Student: The target is a DUF72 domain-containing protein from the Terrabacteria group: MITIGTSGWVYPHWKGLFYPRDLPSKEWFAYYAARFPTVEINNSFYRLPSEQTFRNWRAQAPPGFCYAVKASRYITHLKRLKDPKDPVDLFWSRAKRLGDRRGPVLFQLPPRFPVDPPRLEAFLRTLPKEMKPAFEFRDLSWEIDEVFRLLDVARAAFVYADRPGARVPDVVTGGWCYIRFHQGARAHPGYPARKLERWADRIAGLDAKNLYVYFNNDTTGAAIGDAFKLTELLEDRGRKVARPSVRGEARATGGSRRS

The starting nanobody, numbered sequentially along the chain, is: QVQLQESGGGLVQAGGSLRLSCVASGRLDDDVIMVWFRQAPGKERKFVAAIWFEFTSYAESVKGRFTISRDNAKNTVHLQMNSLKPEDTAVYYCHSEGDPYSGEYWGKGTQVTVSS

Backbone model:
């Protein structure tokens, strides 16, 4: 199963682009969830939402909707995975309230944090067994066999993070995939059609049970259209792509010349 | 929109102490990550200390000498600096990590000068 969405859903620049101009912001999630089966909660990176906020997110989500949750910057960037137990327990005590709408947890590591396999191994041992952890590295030194084996044993996903100049290896760890699209072209965040076609070929060929895909390329509104286009390309290649349980109107075509 | 204002800097002799304060115009809750940075002349800003809920993190160069704390009732973060060294001389900045939309919030800084 391939599940495709965006990183975040609350963007003022989507008004009149994805959201109808007159749609109140309190109705934005329902509109989003009628068109996307998943979202990556990204504000959790900067501040930890309350337990009640996570419960409210669960309650508003239609059946089968999936929330990925980005782990706090405190854990990954400030502590660089050191002394993880109590901060991870606090984060999980909140995020687990998503219940049956809970998806993967994204641990994005900072740039210029060189490989440290013993630290990663110790960190992985502190994670709750029910967590589906995904690791995005921003220092290429982490992309080695020892790290991939640690992730695989822990049933953690190596995150495929795309941006201009990135060379992402075709390594599946933990039997599942987490893919993030940060920027499609050097001059524009949108993904050129040929690049999405190449990614569709790659994704269709991956041997993984579940694939979670998030577009985080949205300074101009491009993420919406790119996500819909990748869905079409994968379906054309015979792959099963998750659909919203409550379908809305025809998909919006993303396009932006201003931001 | 959060505005940050530092105070408590000054001139102090080596081995002395100072207490920096950072007052926020908006509400400071435990879920907001608050950070102190410092910048010596001609150098890049460097991490000093951070607080998130009851969890604290310190640069190695200040561990055991500096203590970060938070008073949410006063919307204030403190940096208690003990056993000051000339190498601690810098402008100290308060920084908020809680807004993904408008970028990072920075105070104007407060000068700390440690004389030998």
């Amino acid at each position: 199963m391939i599940t495709i969405g965006t990183s975040g859903w609350v963007y003022p620049h989507w008004k009149g682009l994805f959201y109808p101009r007159d749609l109140p912001s309190k109705e934005w999630f329902a509109y989003y969830a009628a068109r996307f089966p998943t979202v990556e909660i990204n504000n959790s990176f900067y501040r930890l939402p309350s337990e009640q906020t996570f419960r409210n997110w669960r309650a508003q989500a239609p059946p089968g909707f999936c929330y990925a949750v980005k782990a706090s910057r405190y854990i990954t960037h400030l502590k660089r995975l050191k002394d993880p137990k109590d901060p991870v327990d606090l984060f999980w005590s909140r995020a687990k309230r998503l219940g049956d709408r809970r998806g993967p947890v994204l641990f994005q590591l900072p740039p210029r944090f060189p490989v440290d396999p013993p630290r990663l191994e110790a960190f992985l041992r502190t994670l709750p067994k029910e967590m589906k952890p995904a690791f995005e590295f921003r220092d290429l030194s982490w992309e080695i066999d020892e790290v991939f084996r640690l992730l695989d044993v822990a049933r953690a996903a190596f995150v495929y993070a795309d941006r201009p100049g990135a060379r992402v290896p075709d390594v599946v760890t933990g039997g599942w995939c987490y893919i993030r699209f940060h920027q499609g072209a050097r001059a524009h965040p949108g993904y050129p059609a040929r690049k999405l076609e190449r990614w569709a070929d790659r994704i269709a060929g991956l041997d993984a049970k579940n694939l979670y895909v998030y577009f985080n390329n949205d300074t101009t509104g491009a993420a919406i259209g790119d996500a819909f286009k990748l869905t079409e390309l994968l379906e054309d290649r015979g792959r099963k792509v998750a659909r919203p349980s409550v379908r809305g109107e025809a998909r919006a075509t993303g396009g932006s010349r201003r931001s | 929109q959060v505005q940050l204002q530092e105070s408590g800097g000054g001139l102090v002799q080596a081995g002395g102490s100072l207490r920096l304060s950072c007052v926020a115009s908006g509400r400071l809750d435990d879920d907001v990550i608050m950070v102190w940075f410092r910048q010596a002349p001609g150098k890049e800003r460097k991490f000093v200390a951070a607080i998130w809920f009851e969890f604290t993190s310190y640069a190695e160069s200040v561990k055991g000498r500096f203590t970060i704390s938070r008073d949410n009732a006063k919307n204030t973060v403190h940096l208690q600096m003990n056993s000051l060294k000339p190498e601690d001389t810098a402008v100290y900045y308060c920084h908020s990590e809680g807004d993904p939309y408008s970028g990072e919030y920075w105070g104007k800084g407060t000068q700390v000068t440690v004389s030998s």

Tutor: All the structures and binding outcomes here are computational estimates, and none has been measured.

Student: Would I33P, in CDR1, make the binder better?

Tutor: Probably, yes. Ile33 lies against the target's Arg73 and Tyr74. Pro33 stays against Arg73, adds a backbone hydrogen bond to it and reaches Leu78, while the binder's Val32, Val35 and Phe53 gain contacts. Proline's rigid ring may hold the loop in a shape that fits. This design becomes the reference.

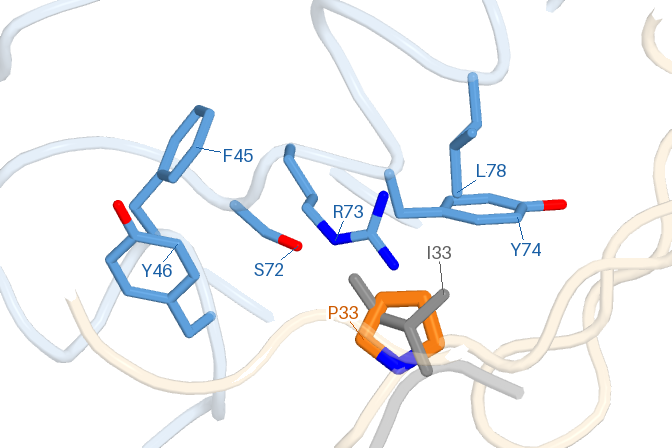
I33P near the target's Arg73, Tyr74 and Leu78, with the old side chain gray, the new one orange and target residues blue. In every panel, a dashed line is a polar contact in that particular model; the discussion ignores those that don't recur across predictions.

Student: Does pairing G98Y with Y101F in CDR3 improve binding, or is it a liability?

Tutor: It's predicted to improve binding, so both carry forward. Gly98 grazes the target's Tyr46, and Tyr98 also brushes Arg47. Phe101 keeps the old tyrosine's contact with target Tyr11 and adds Pro12. Broader nonpolar contact may outweigh losing Pro33's hydrogen bond and the binder's Asp29 salt bridge, but neither substitution can be credited alone.

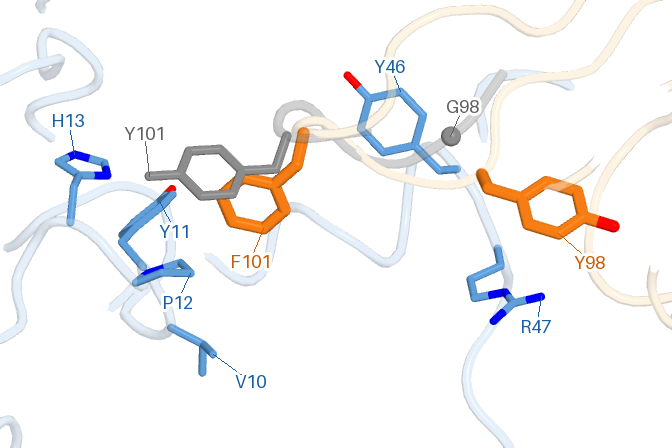
G98Y and Y101F with the target's Tyr11, Pro12, Tyr46 and Arg47.

Student: Rate D31G with S57D: helps, hurts, or neutral?

Tutor: Neutral in the predictions, so the reference stays. Gly31 keeps the backbone hydrogen bond to the target's Leu48 but gives up Asp31's side-chain contacts, including a salt bridge to Arg47. The binder's Asp29 takes over that bridge, perhaps compensating. In CDR2, Asp57 turns serine's contact with target Lys79 into a salt bridge.

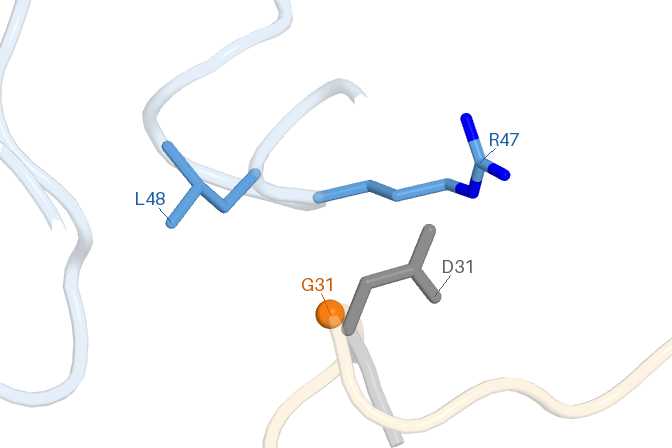
D31G beside the target's Arg47 and Leu48.

Student: Would D29N, H95Y and S96H together make the binder better?

Tutor: Probably not; it looks worse. Asp29 and Ser96 skim the target's Arg47 and Arg73 respectively, and their replacements have no lasting contact. Tyr95 meets Arg73 as faintly as histidine does. The binder's Glu97 also loses close contact with Arg73, so the bulkier neighbors may be unsettling it.

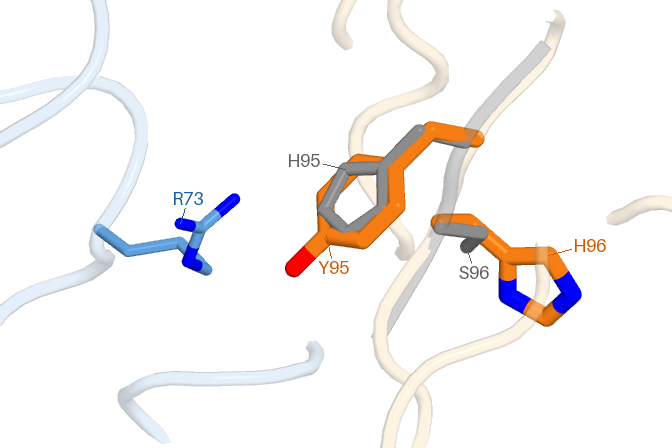
H95Y and S96H near the target's Arg73.

Student: Does S57D alone improve binding, or is it a liability?

Tutor: Neither; it's predicted to be neutral and isn't kept. Asp57 again adds a salt bridge to the target's Lys79, but the binder's Ala50 slips off Leu78 and Thr56 loses its backbone hydrogen bond to Tyr74. These may cancel, and salt bridges often yield little because charged groups must shed water to pair.

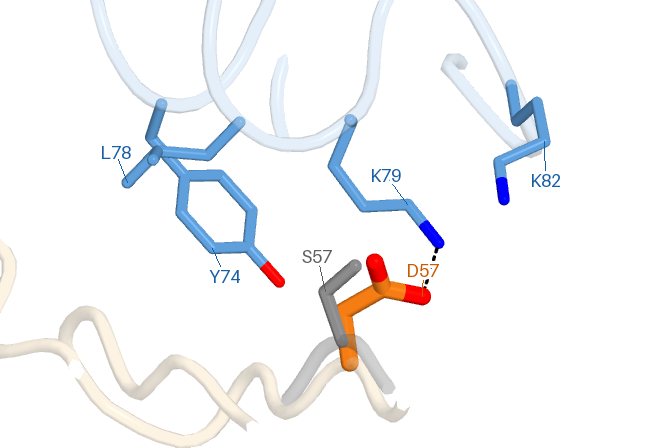
S57D with the target's Tyr74, Leu78, Lys79 and Lys82.

Student: Rate D31Y, E97R and P100S together: helps, hurts, or neutral?

Tutor: Hurts badly, by prediction. The design has no reliable placement, so its contacts can't be read. In the reference, Asp31 and Glu97 form salt bridges with the target's Arg47 and Arg73, and Pro100 rests on Tyr46. Removing both acids plausibly matters, though this design can't divide the blame.

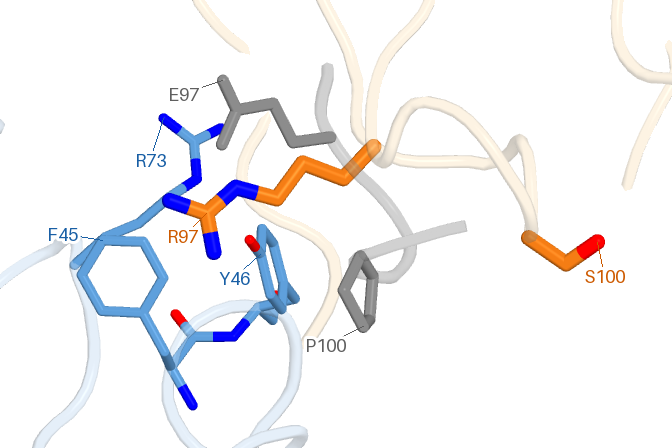
E97R and P100S laid onto the reference's pose, near the target's Phe45, Tyr46 and Arg73.

Student: Would E97R by itself make the binder better?

Tutor: Probably not; it looks far worse, again with no dependable binding position. Glu97 sits against the target's Tyr46 and pairs with Arg73. Arginine would put a positive charge beside another, and repulsion is a likely explanation. This substitution alone is enough to produce a collapse like the previous one.

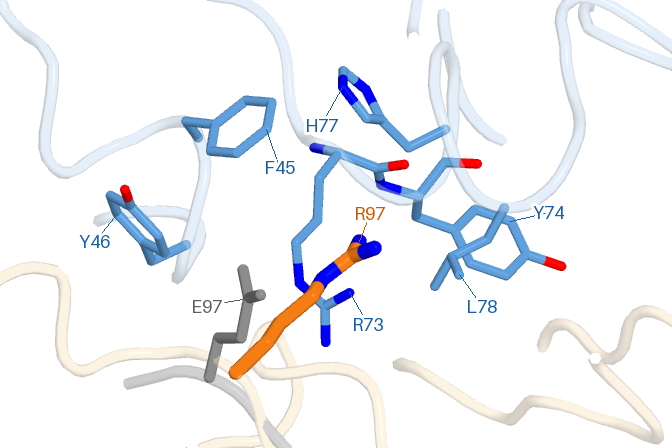
E97R laid onto the reference's pose, near the target's Tyr46, Arg73 and Tyr74.

Student: Does T56S, in CDR2, improve binding, or is it a liability?

Tutor: Neither; it's computed to be neutral, and the reference stands. Both residues hydrogen-bond to the target's Tyr74 through the backbone, so threonine's methyl group seems dispensable. A new salt bridge from the binder's Glu60 to target Lys82 brings no evident gain.

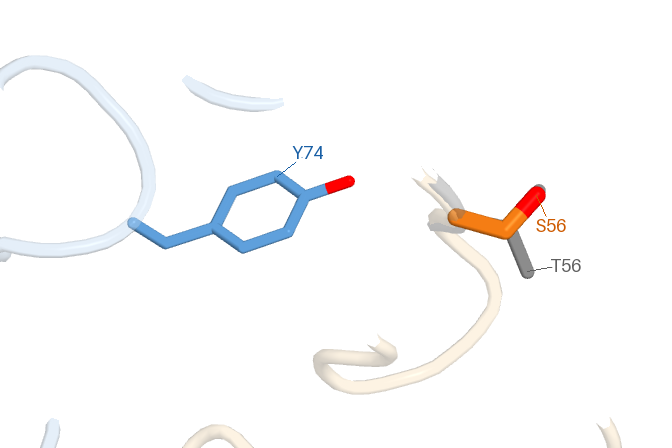
T56S beside the target's Tyr74.

Student: Rate F53L with E97F: helps, hurts, or neutral?

Tutor: It's predicted to hurt severely. In CDR2, Phe53 fits against the target's Leu48, Leu90 and Arg94, which the smaller leucine only grazes. Phe97 still contacts Tyr46 and Arg73 but cannot form glutamate's salt bridge. Either loss could matter, although the result fits the idea that position 97 needs a negative charge.

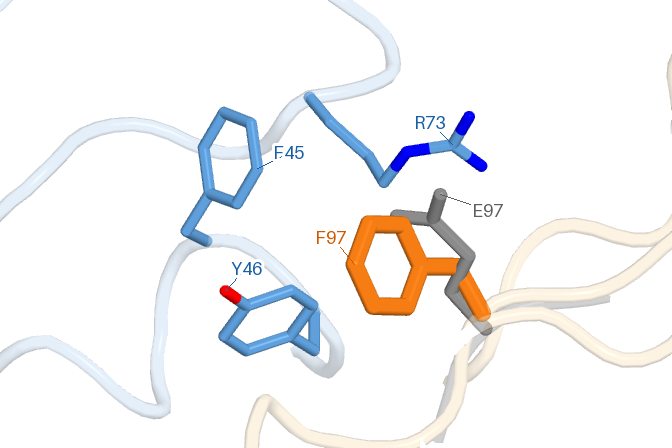
E97F with the target's Phe45, Tyr46 and Arg73.

Student: Would S57D, Y98F and P100E together make the binder better?

Tutor: Probably, yes, and this becomes the reference. Where Ser57 simply touches the target's Lys79, Asp57 bridges to both Lys79 and Lys82. Phe98 stays peripheral, like the tyrosine. Glu100 keeps proline's contact with target Tyr46, settles against Tyr11 and hydrogen-bonds to Tyr11 and Asn42. Since S57D alone looks neutral, I infer that the CDR3 substitutions contribute, perhaps through those hydrogen bonds.

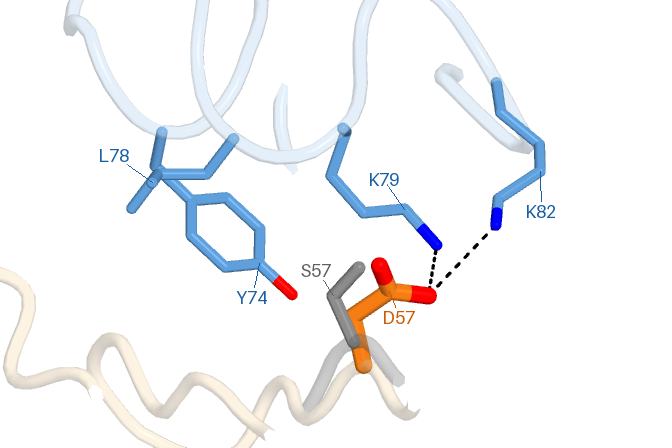
S57D with the target's Lys79 and Lys82, alongside Tyr74 and Leu78.

Student: Does combining F55I with S96T improve binding, or is it a liability?

Tutor: It's a predicted liability. In CDR2, Ile55 touches the same target residues as Phe55, namely Tyr74, Asp86, Pro87 and Leu90, and Thr96 grazes Arg73 as serine does. The visible losses are elsewhere: the binder's Glu97 no longer bridges to Arg73, and Glu100 loses its hydrogen bond to Tyr11. Either substitution might be responsible.

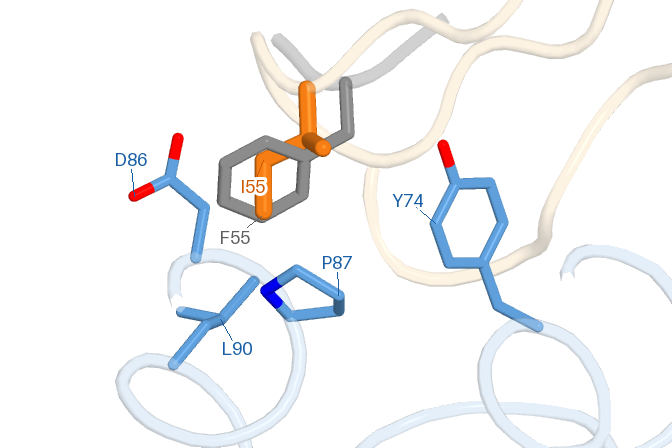
F55I among the target's Tyr74, Asp86, Pro87 and Leu90.

Student: Rate P33Q with A50N: helps, hurts, or neutral?

Tutor: Hurts, according to the predictions. Pro33 sits snugly against the target's Arg73, Tyr74 and Leu78, whereas Gln33 skims them and lacks the backbone hydrogen bond. Asn50, in CDR2, meets Tyr74 and Leu78 more closely than alanine does, but the binder's Asp31 loses its backbone bond to Leu48. A more flexible CDR1 could explain this.

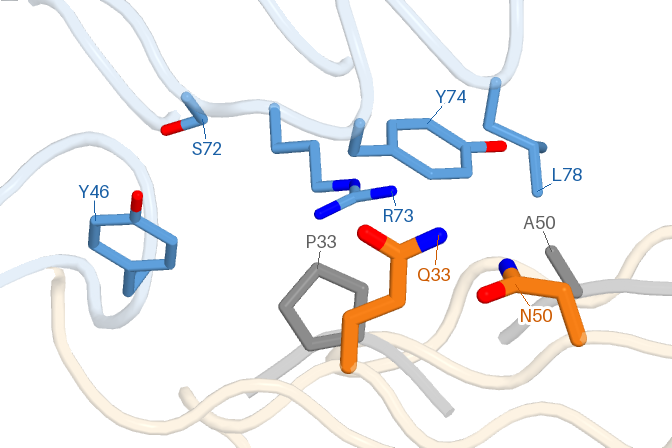
P33Q and A50N near the target's Arg73, Tyr74 and Leu78.

Student: Would F53N, D57M and D99R together make the binder better?

Tutor: Probably not; it looks far worse, and the binder shifts on the target. Asn53 keeps only Leu90 among phenylalanine's target partners. Met57 touches Leu78 and Lys79 but forfeits both lysine salt bridges. Arg99, like Asp99, makes only glancing contact, and Asp31 loses its bridge to target Arg47. Both the lost ring and the added positive charge plausibly suit this surface poorly.

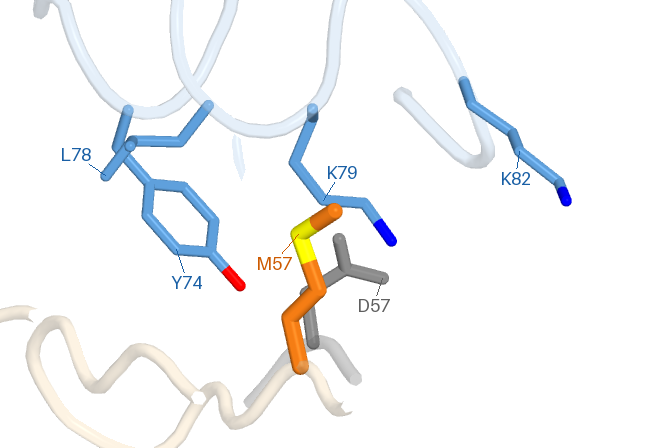
D57M with the target's Leu78, Lys79 and Lys82.

Student: Does the combination of F55W, F98Y and F101D improve binding, or is it a liability?

Tutor: It's predicted to be a large liability. Trp55 keeps phenylalanine's partners, but the binder's Trp52 loses target Leu90, possibly through crowding. Tyr98 swaps faint contacts for closer ones with the target's Phe45, His77 and Tyr46. Asp101 leaves Tyr11 for a salt bridge with Arg138, and Glu97 loosens from Arg73. The new contacts apparently don't replace those displaced.

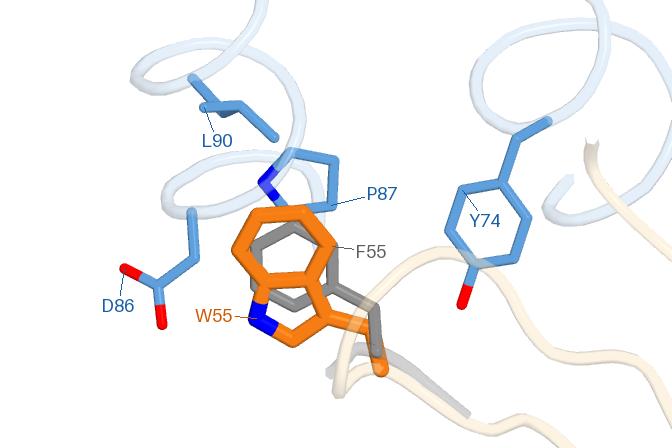
F55W among the target's Tyr74, Asp86, Pro87 and Leu90.

Student: Rate F55Y: helps, hurts, or neutral?

Tutor: Hurts, by prediction. Tyr55 retains the target's Tyr74, Asp86 and Leu90 but loses Pro87. The binder's Glu97 also loses its salt bridge to Arg73, while Ser96 gains a hydrogen bond there. The added hydroxyl may fit this largely nonpolar patch poorly, though the contacts don't explain the distant change.

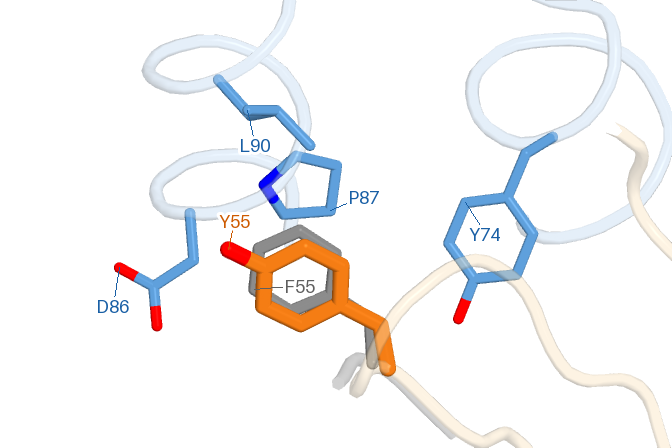
F55Y among the target's Tyr74, Asp86, Pro87 and Leu90.

Student: Which design is best overall?

Tutor: The one carrying I33P, S57D, G98F, P100E and Y101F, which has a confidently modelled interface and is predicted to bind far better than the start: QVQLQESGGGLVQAGGSLRLSCVASGRLDDDVPMVWFRQAPGKERKFVAAIWFEFTDYAESVKGRFTISRDNAKNTVHLQMNSLKPEDTAVYYCHSEFDEFSGEYWGKGTQVTVSS

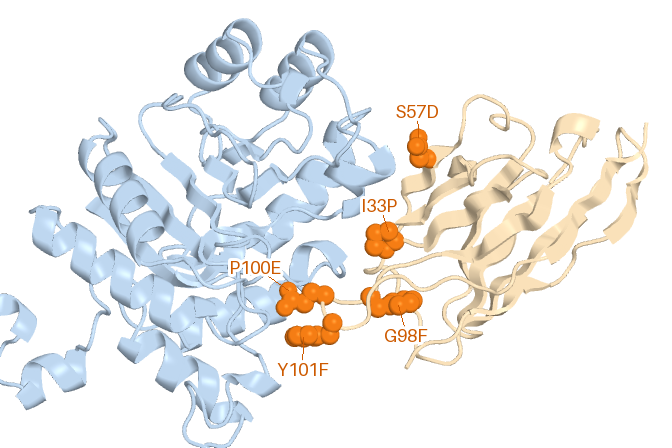
The final complex, with the target pale blue, the binder pale orange and side chains that differ from the start as orange spheres.

Student: What does this target want from a binder?

Tutor: The predictions favor glutamate at binder position 97, facing the target's Arg73, and proline at 33, against Arg73, Tyr74 and Leu78. They favor the binder's aromatic Trp52, Phe53 and Phe55 over the target surface formed by Leu48, Tyr74, Pro87 and Leu90.

With less certainty, since they arrive alongside other substitutions, they favor Glu100 for hydrogen bonds to the target's Tyr11 and Asn42, Phe101 against Tyr11, and a ring at 98. The binder's Asp31 and Asp57 complement target Arg47, Lys79 and Lys82, but those pairings look less decisive, and position 56 tolerates serine.

Above all, the predictions argue against a positive charge at 97. Tyrosine at 55 is also disfavored, as are the combinations that shrink Phe53 or replace Pro33 or Phe55. An extra salt bridge need not improve predicted binding, especially if established contacts are lost along the way.